# Changing an antibody Fv against ribosomal protein uL23

The target was large ribosomal subunit protein uL23 from a Deltaproteobacteria bacterium.

Target sequence: MSEKFTDIIEAPVITEKGTVMRQEGNWYLFRVSKHANKIELRRAIENLFGVHVLEVRTMRVKGKKKHYGNHEYRTSGWKKAMVKLREGETIEVFEGV

Starting Fv, numbered sequentially along each chain: VH: QVQLVQSGAEVKKPGSSVKVSCKASGGTFKRYIASWVRQAPGQGLEWMGWIIPAIRWKNYAQKFQGRVIITADESSNTAYMELNSLKSEDTAVYYCAKRPINVRRPGEEQPPSALDIWGQGTMVTVSS VL: DIVLTQTPLSLPVSLGDQASISCRSSQSLLDSYGDSSLHWYLQKPGQSPKLLIYKASNRFSGVPDRFSGSGSGTDFTLKISRVEAEDLGVYFCSQDSGLLSQTFGAGTKLELK

Predicted starting complex, target first:
């Protein structure tokens, strides 16, 4: 039974800090499902791109504080994954900056 | 090896919508970008947008933002392009094409990093 | 957006001639590995475009060795050493740097004098 990986990996994260992480440590940043654990993330990246993942780290990115009248609220946050690939492996979708 | 087969020609009235399909046979869209490019009669190629079906990540050309919807159905191995609010200037041949997502691996030859396979094109004519 | 400018827009030739087509990018197309994301396509009358050259200088499978690409960064050239009848058509350069967008040059029509 094939696994669905499209619900796990949502988008690449391309930022100036992320570019440095790729160049210095071969770390690739993704926006991922809030419900995905590190095991699922490793499997998804390895299956989708055919690379070897050495390490997965995750963090929650908090939403922005906003006001509507007298009420303070926070927009939805998202989950970021940092995925370290085997030396010499890269994913092209991050390269053109 | 992989072939892209598009849906048939369509004649549409201004203000309507069209949805063109592009089915991969002899392979899958996995690890590929599905790109949509159109060509008005006697004109050059105009990129409309693309999708990475494996992760549903997509980008649209600014000209078509708000009018184009690009989707993919992994189970049927088919990509779709829908263009809304059609005008006569949308009369064109609409192509789908695929581009591999390259990964660099030690000792491995890289596949072409360009639109290596194109569909046959779908003529869409918009007239009253 | 990245703009690609092709010159000439029309290139009349005799069979056996050498032909040279230029493509200039408004921004550098170099990636972090020193490759340029610039590709060449040929569209023959009534056909879909076909890939000839990818990443500036790599011939696609089945493309005759009379086709060669060169250049880096912003200035690129496609050369045909001896034009044959099957080479007639419209040549497009294209870029997909960073996979953020794709753009095409306006095309160069290679035609008989």

Every structure and every effect on binding described here came from a computer model's assessment of the interface, not from measurement.

## 1. Heavy V103L

Heavy V103L, in CDR-H3, was predicted to be harmful. Valine had rested against the target's Phe49 and Val51. Leucine kept Phe49 but traded Val51 for Gly50, and heavy Ile101 lost its own contact with Phe49. The longer side chain probably fitted this hydrophobic patch less neatly.

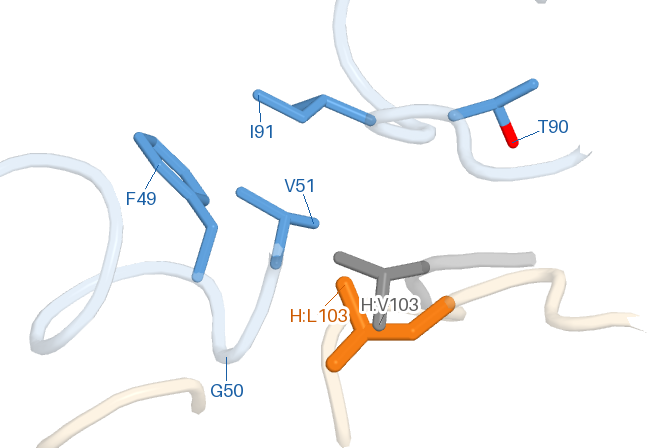
Heavy V103L near the target's Phe49, Gly50 and Val51, with the old side chain gray, the new one orange and target residues blue. Only one of the repeated predictions is pictured each time, with dashes for its possible hydrogen bonds; only those that persist from model to model count as bonds in the text.

## 2. Heavy A54V, W57K, N102S and R105Y

Together, heavy A54V, W57K, N102S and R105Y scored below the starting design. Trp57 had covered the target's Ala11, Pro12 and Val93, whereas lysine found no lasting partner. Tyr105 could not reproduce arginine's salt bridge to target Glu89. Ser102 preserved asparagine's contacts, and Val54 gained packing on target Leu48 and Phe49. The lost ring and salt bridge were plausible costs, though neither was tested alone here.

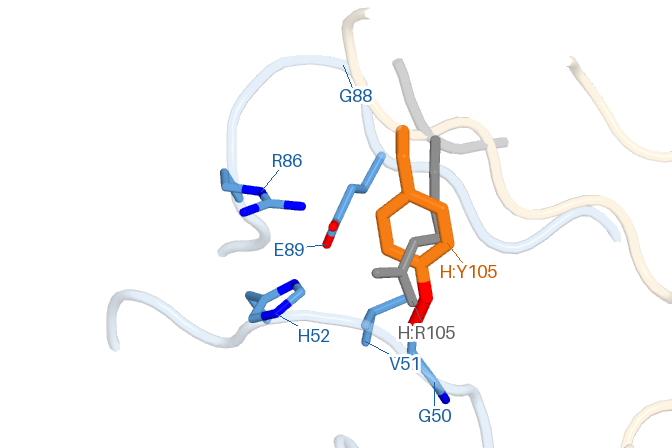
Heavy R105Y beside the target's Gly50, Gly88 and Glu89.

## 3. Heavy K30Q, A54T and V103E, light L99F

Predicted affinity fell with heavy K30Q, A54T and V103E plus light L99F. Glu103 abandoned valine's hydrophobic partners and lay near the target's Glu92, bringing like charges together. Gln30 lost lysine's hydrogen bond to target Asn47, Thr54 only grazed the surface, and light Phe99 added contact with Glu92. The pose shifted, and heavy Asn102 lost its backbone pairing with Glu92. Charge repulsion may have contributed.

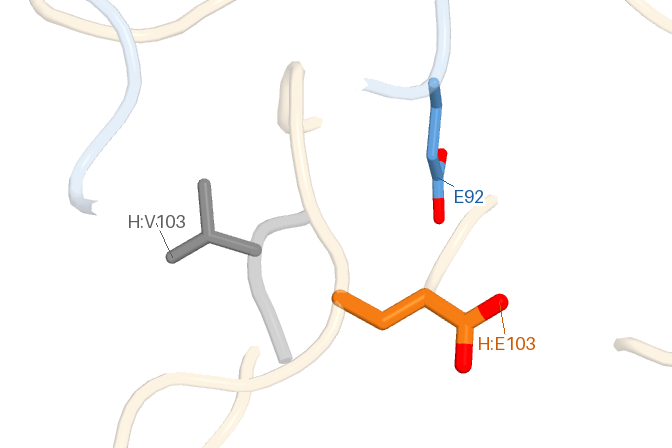
Heavy V103E and the target's Glu92, with the old binder laid onto the new pose.

## 4. Heavy R99V

Heavy R99V came out ahead in the prediction and became the running best. Arginine, in CDR-H3, had formed a salt bridge with the target's Glu92, while valine made no consistent target contact. Glu92 now paired with heavy Arg104, and light Tyr33 gained a hydrogen bond to target Thr90, although light Asp31 also came close to Glu92's like charge. Removing a bulky side chain may have let the surrounding loops settle better.

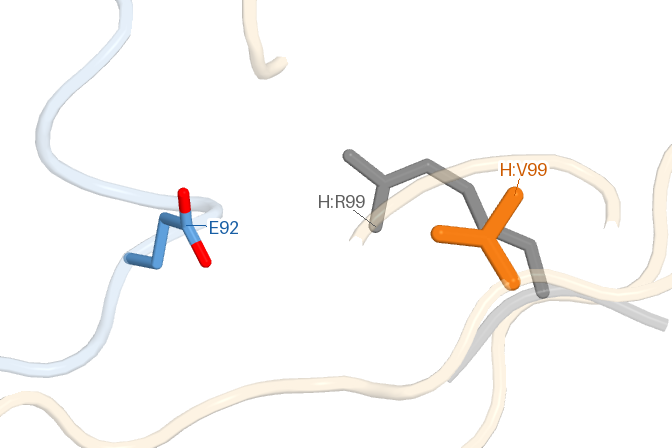
Heavy R99V and the target's Glu92.

## 5. Heavy R104K

With heavy R104K, predicted affinity was lower than for the running best. Lysine retained the backbone hydrogen bond to target Thr90 and still leaned on Glu92, but the salt bridge disappeared. Light Tyr33 also lost contacts with both residues. Positive charge alone was apparently insufficient, and arginine's reach and flat tip may have suited the site better.

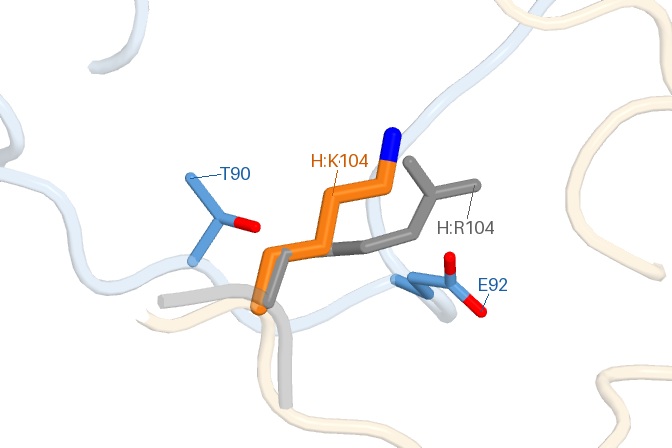
Heavy R104K with the target's Thr90 and Glu92.

## 6. Heavy A54P, R56E and R105K, light S32T

The combination of heavy A54P, R56E and R105K with light S32T came out behind in the prediction. Reversing the charge at heavy position 56 removed a salt bridge to the target's Asp7. Lys105 still bonded to the backbone of target Gly50 but no longer formed a salt bridge with Glu89. Pro54 settled against target Leu48, and light Thr32 lost serine's faint contact with Glu95. Weaker pairing with the target's acids was a likely explanation.

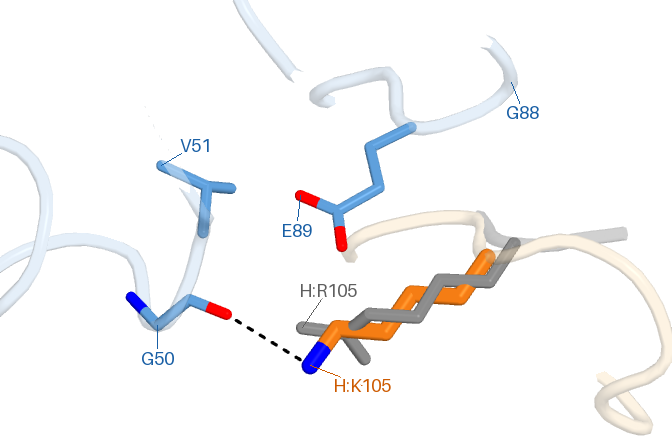
Heavy R105K near the target's Gly50 and Glu89.

## 7. Heavy K58A

Heavy K58A, in CDR-H2, was predicted to be helpful and was carried forward alongside R99V. Neither lysine nor alanine held a steady contact with the target. Heavy Val103 newly touched target Glu89, but the contacts did not really explain the gain.

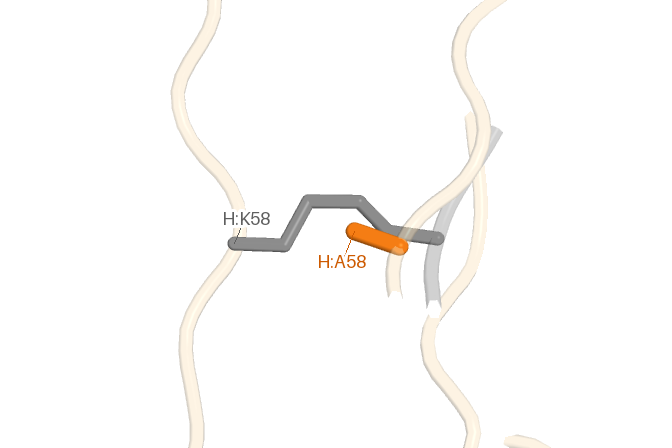
Heavy K58A, with no target residue close enough to draw.

## 8. Light S32R

Light S32R left predicted affinity about the same, so it was not kept. Serine, in CDR-L1, had hydrogen-bonded to the target's Glu95. Arginine formed a salt bridge there and reached the backbone of Arg22 and Gln23. Meanwhile, heavy Asn102 lost a hydrogen bond to target Glu92, and heavy Arg104 stopped packing against it. Gains and losses may have cancelled.

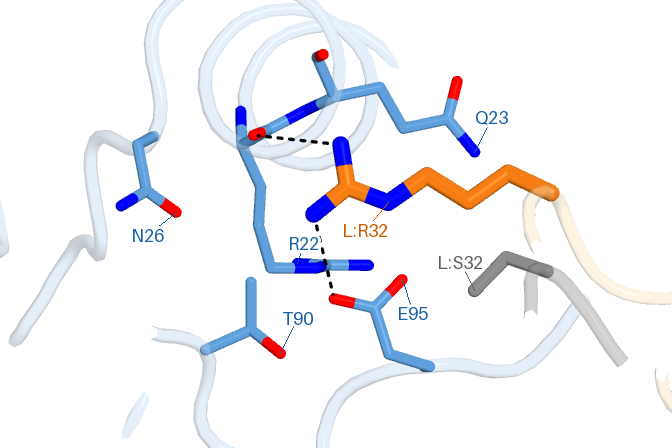
Light S32R among the target's Arg22, Gln23 and Glu95.

## 9. Heavy K30N, A54S and N102S, light K55N

Heavy K30N, A54S and N102S with light K55N scored below the running best. Light Asn55 gave up lysine's salt bridge to the target's Glu92. Heavy Ser102 kept its backbone pairing with Glu92 but lost another hydrogen bond to it. Asn30 dropped the bond to target Asn47, and Ser54 only brushed the surface. New packing around target Val93 apparently did not offset these polar losses.

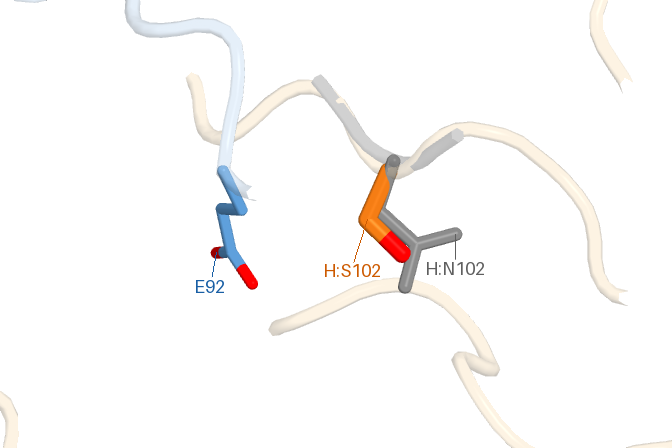
Heavy N102S beside the target's Glu92.

## 10. Heavy R104P

Predicted affinity fell sharply with heavy R104P, and the model could not place the antibody with confidence. Arginine had paired with target Thr90 through its backbone and with Glu92 through its side chain. Proline has no backbone NH to donate, carries no charge and restricts loop shape, any of which could have disrupted this part of CDR-H3.

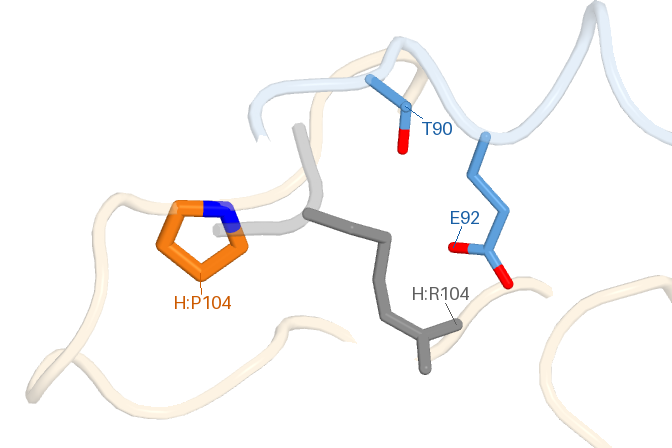
Heavy R104P near the target's Thr90 and Glu92, with the variant laid onto the earlier design's pose.

## 11. Heavy Y32H

Heavy Y32H was predicted to be harmless but brought no clear gain, and the running best stood. Neither ring made lasting contact with the target from this CDR-H1 position, consistent with the neutral result.

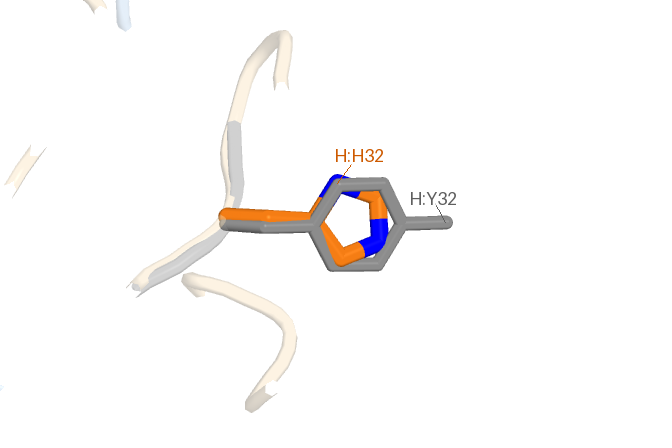
Heavy Y32H, with no target residue within drawing range.

## 12. Heavy W57Q

Heavy W57Q came out far behind in the prediction. The CDR-H2 tryptophan had spread across the target's Ala11, Pro12 and Ile14. Glutamine reached only Pro12, and light Leu99 also lost Ile14. This nonpolar stretch seemed to need a broad hydrophobic partner, which would also fit the earlier variant containing W57K.

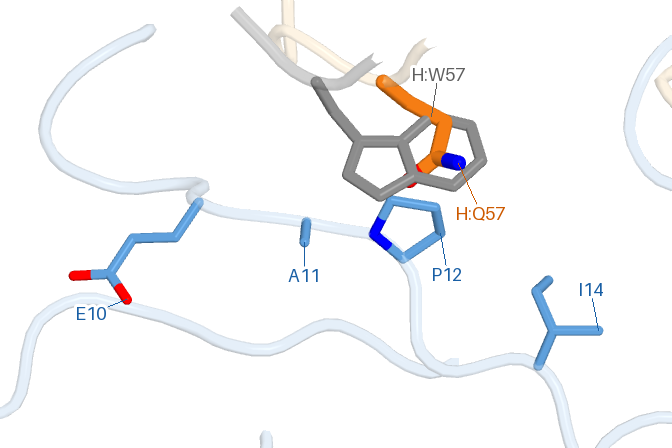
Heavy W57Q over the target's Ala11, Pro12 and Ile14.

## 13. Heavy I55F, I101F and R104L, light Y33S

Predicted affinity was much lower with heavy I55F, I101F and R104L plus light Y33S. No reliable pose emerged, so only the old contacts could be read. The isoleucines had touched target Ile9 and Phe49, respectively, while heavy Arg104 and light Tyr33 had both engaged Thr90 and Glu92. Bulkier rings may have crowded the hydrophobic sites as the other changes removed support, but their effects could not be separated.

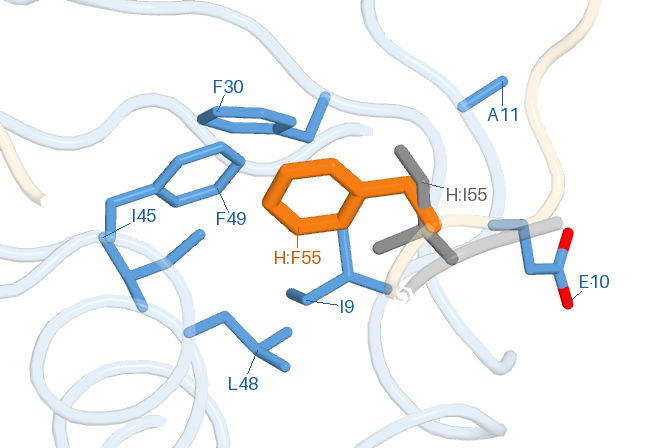
Heavy I55F near the target's Ile9, Leu48 and Phe49, with the variant laid onto the earlier design's pose.

## 14. Heavy K30S and Q110P, light S32R and Y33F

Predicted affinity rose with heavy K30S and Q110P plus light S32R and Y33F, and all four joined the running best. Light Arg32 formed a salt bridge with target Glu95 and hydrogen bonds to Asn26 and the backbone of Arg22, despite the latter's positive charge. Light Phe33 replaced tyrosine's hydrogen bond to Thr90 with packing.

Heavy Ser30 gave up the bond to target Asn47. Pro110, like the glutamine before it, made no steady contact, but neighboring Pro111 now rested on target Glu92. Heavy Ile55 and Ile101 gained packing on target Leu48 and Val93, respectively, while heavy Arg104 lost its salt bridge. Since S32R alone had been neutral, the gain presumably involved the other changes, perhaps through a better overall fit.

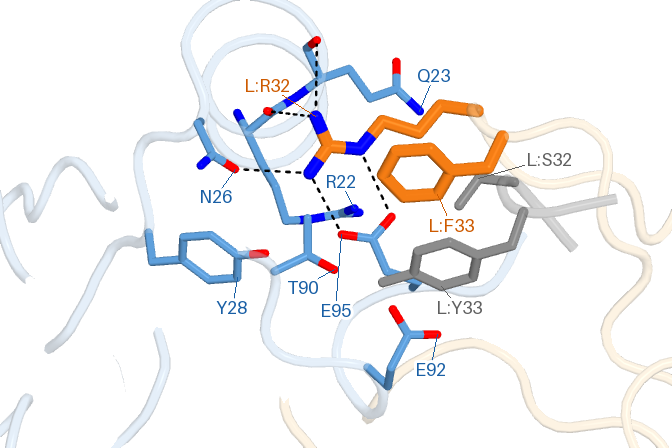
Light S32R and Y33F with the target's Arg22, Gln23, Asn26, Thr90 and Glu95.

## 15. Heavy V103H and R104E, light S37K and G98L

Heavy V103H and R104E with light S37K and G98L scored far below the running best. His103 moved from the target's Val51 and Glu89 to Phe49 and Gly50. Glu104 lost arginine's hold on Thr90 and Glu92, and heavy Asn102 lost its backbone pairing too. Light Lys37 gained a salt bridge to Glu92, while light Leu98, like glycine, only skimmed the target. An acid facing an acidic surface may have helped dislodge CDR-H3.

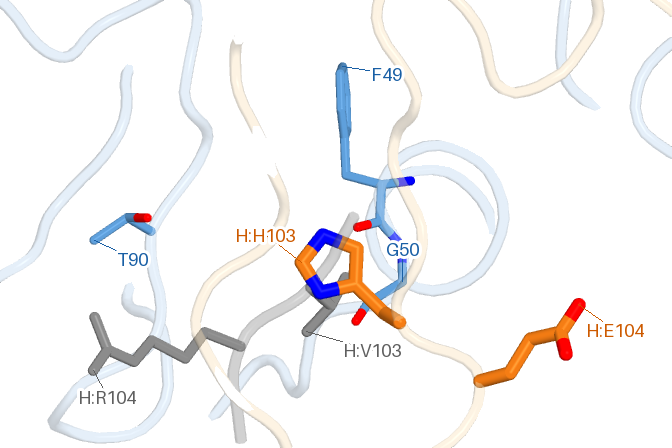
Heavy V103H and R104E near the target's Phe49, Gly50 and Thr90, with the old binder laid onto the new pose.

## 16. Light L99F

Light L99F, in CDR-L3, was predicted to be harmful. Phenylalanine touched the same target residues as leucine: Pro12, Ile14, Val93 and Phe94. It even added a backbone hydrogen bond to Val93, and heavy Arg104 regained its salt bridge, so the contacts left the decline unexplained.

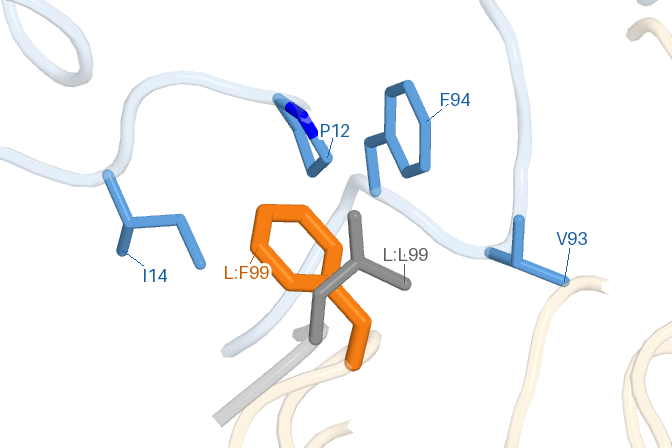
Light L99F among the target's Pro12, Ile14, Val93 and Phe94.

## The best design and what the target wants

Variant 14 was the overall best, carrying heavy K30S, K58A, R99V and Q110P with light S32R and Y33F. It scored far above the start in the prediction, with a confidently modelled interface.

Final sequence: VH: QVQLVQSGAEVKKPGSSVKVSCKASGGTFSRYIASWVRQAPGQGLEWMGWIIPAIRWANYAQKFQGRVIITADESSNTAYMELNSLKSEDTAVYYCAKVPINVRRPGEEPPPSALDIWGQGTMVTVSS VL: DIVLTQTPLSLPVSLGDQASISCRSSQSLLDRFGDSSLHWYLQKPGQSPKLLIYKASNRFSGVPDRFSGSGSGTDFTLKISRVEAEDLGVYFCSQDSGLLSQTFGAGTKLELK

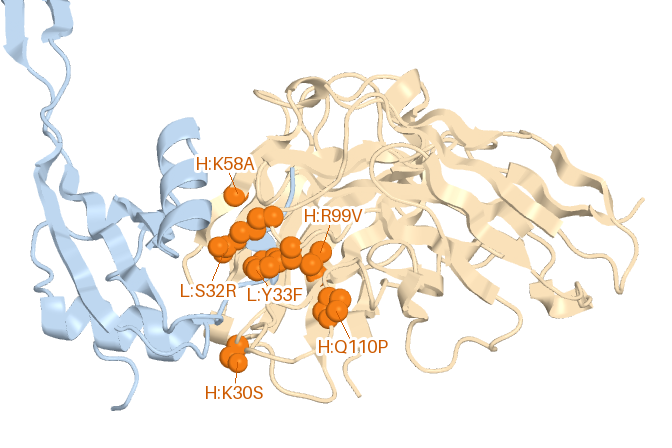
The final complex, with the target pale blue, the binder pale orange and side chains that differ from the start as orange spheres.

The predictions favored hydrophobic side chains of the right size on the target's nonpolar patches. That meant tryptophan at heavy 57 over Ala11, Pro12 and Ile14, compact valine at heavy 103 beside Val51, and leucine at light 99 against Val93 and Phe94. Heavy Ile55 and Ile101 added packing on the target's Ile9, Leu48, Phe49 and Val93.

They also favored an intact CDR-H3 backbone pairing, with heavy Asn102 bonded to target Glu92 and heavy Arg104 to Thr90. Arginine was preferred over every replacement tried at heavy 104. The target's Glu89, Glu92 and Glu95 were met by heavy Arg105, light Lys55 and light Arg32, respectively, though their individual benefits were not established.

The predictions argued against replacing heavy Trp57 with a polar residue, enlarging heavy Val103 or light Leu99, putting proline at heavy 104 and, less directly, placing acids at heavy 103 or 104. Extra salt bridges were no guarantee of higher predicted affinity, and the best design gained by giving up the one made by heavy Arg99.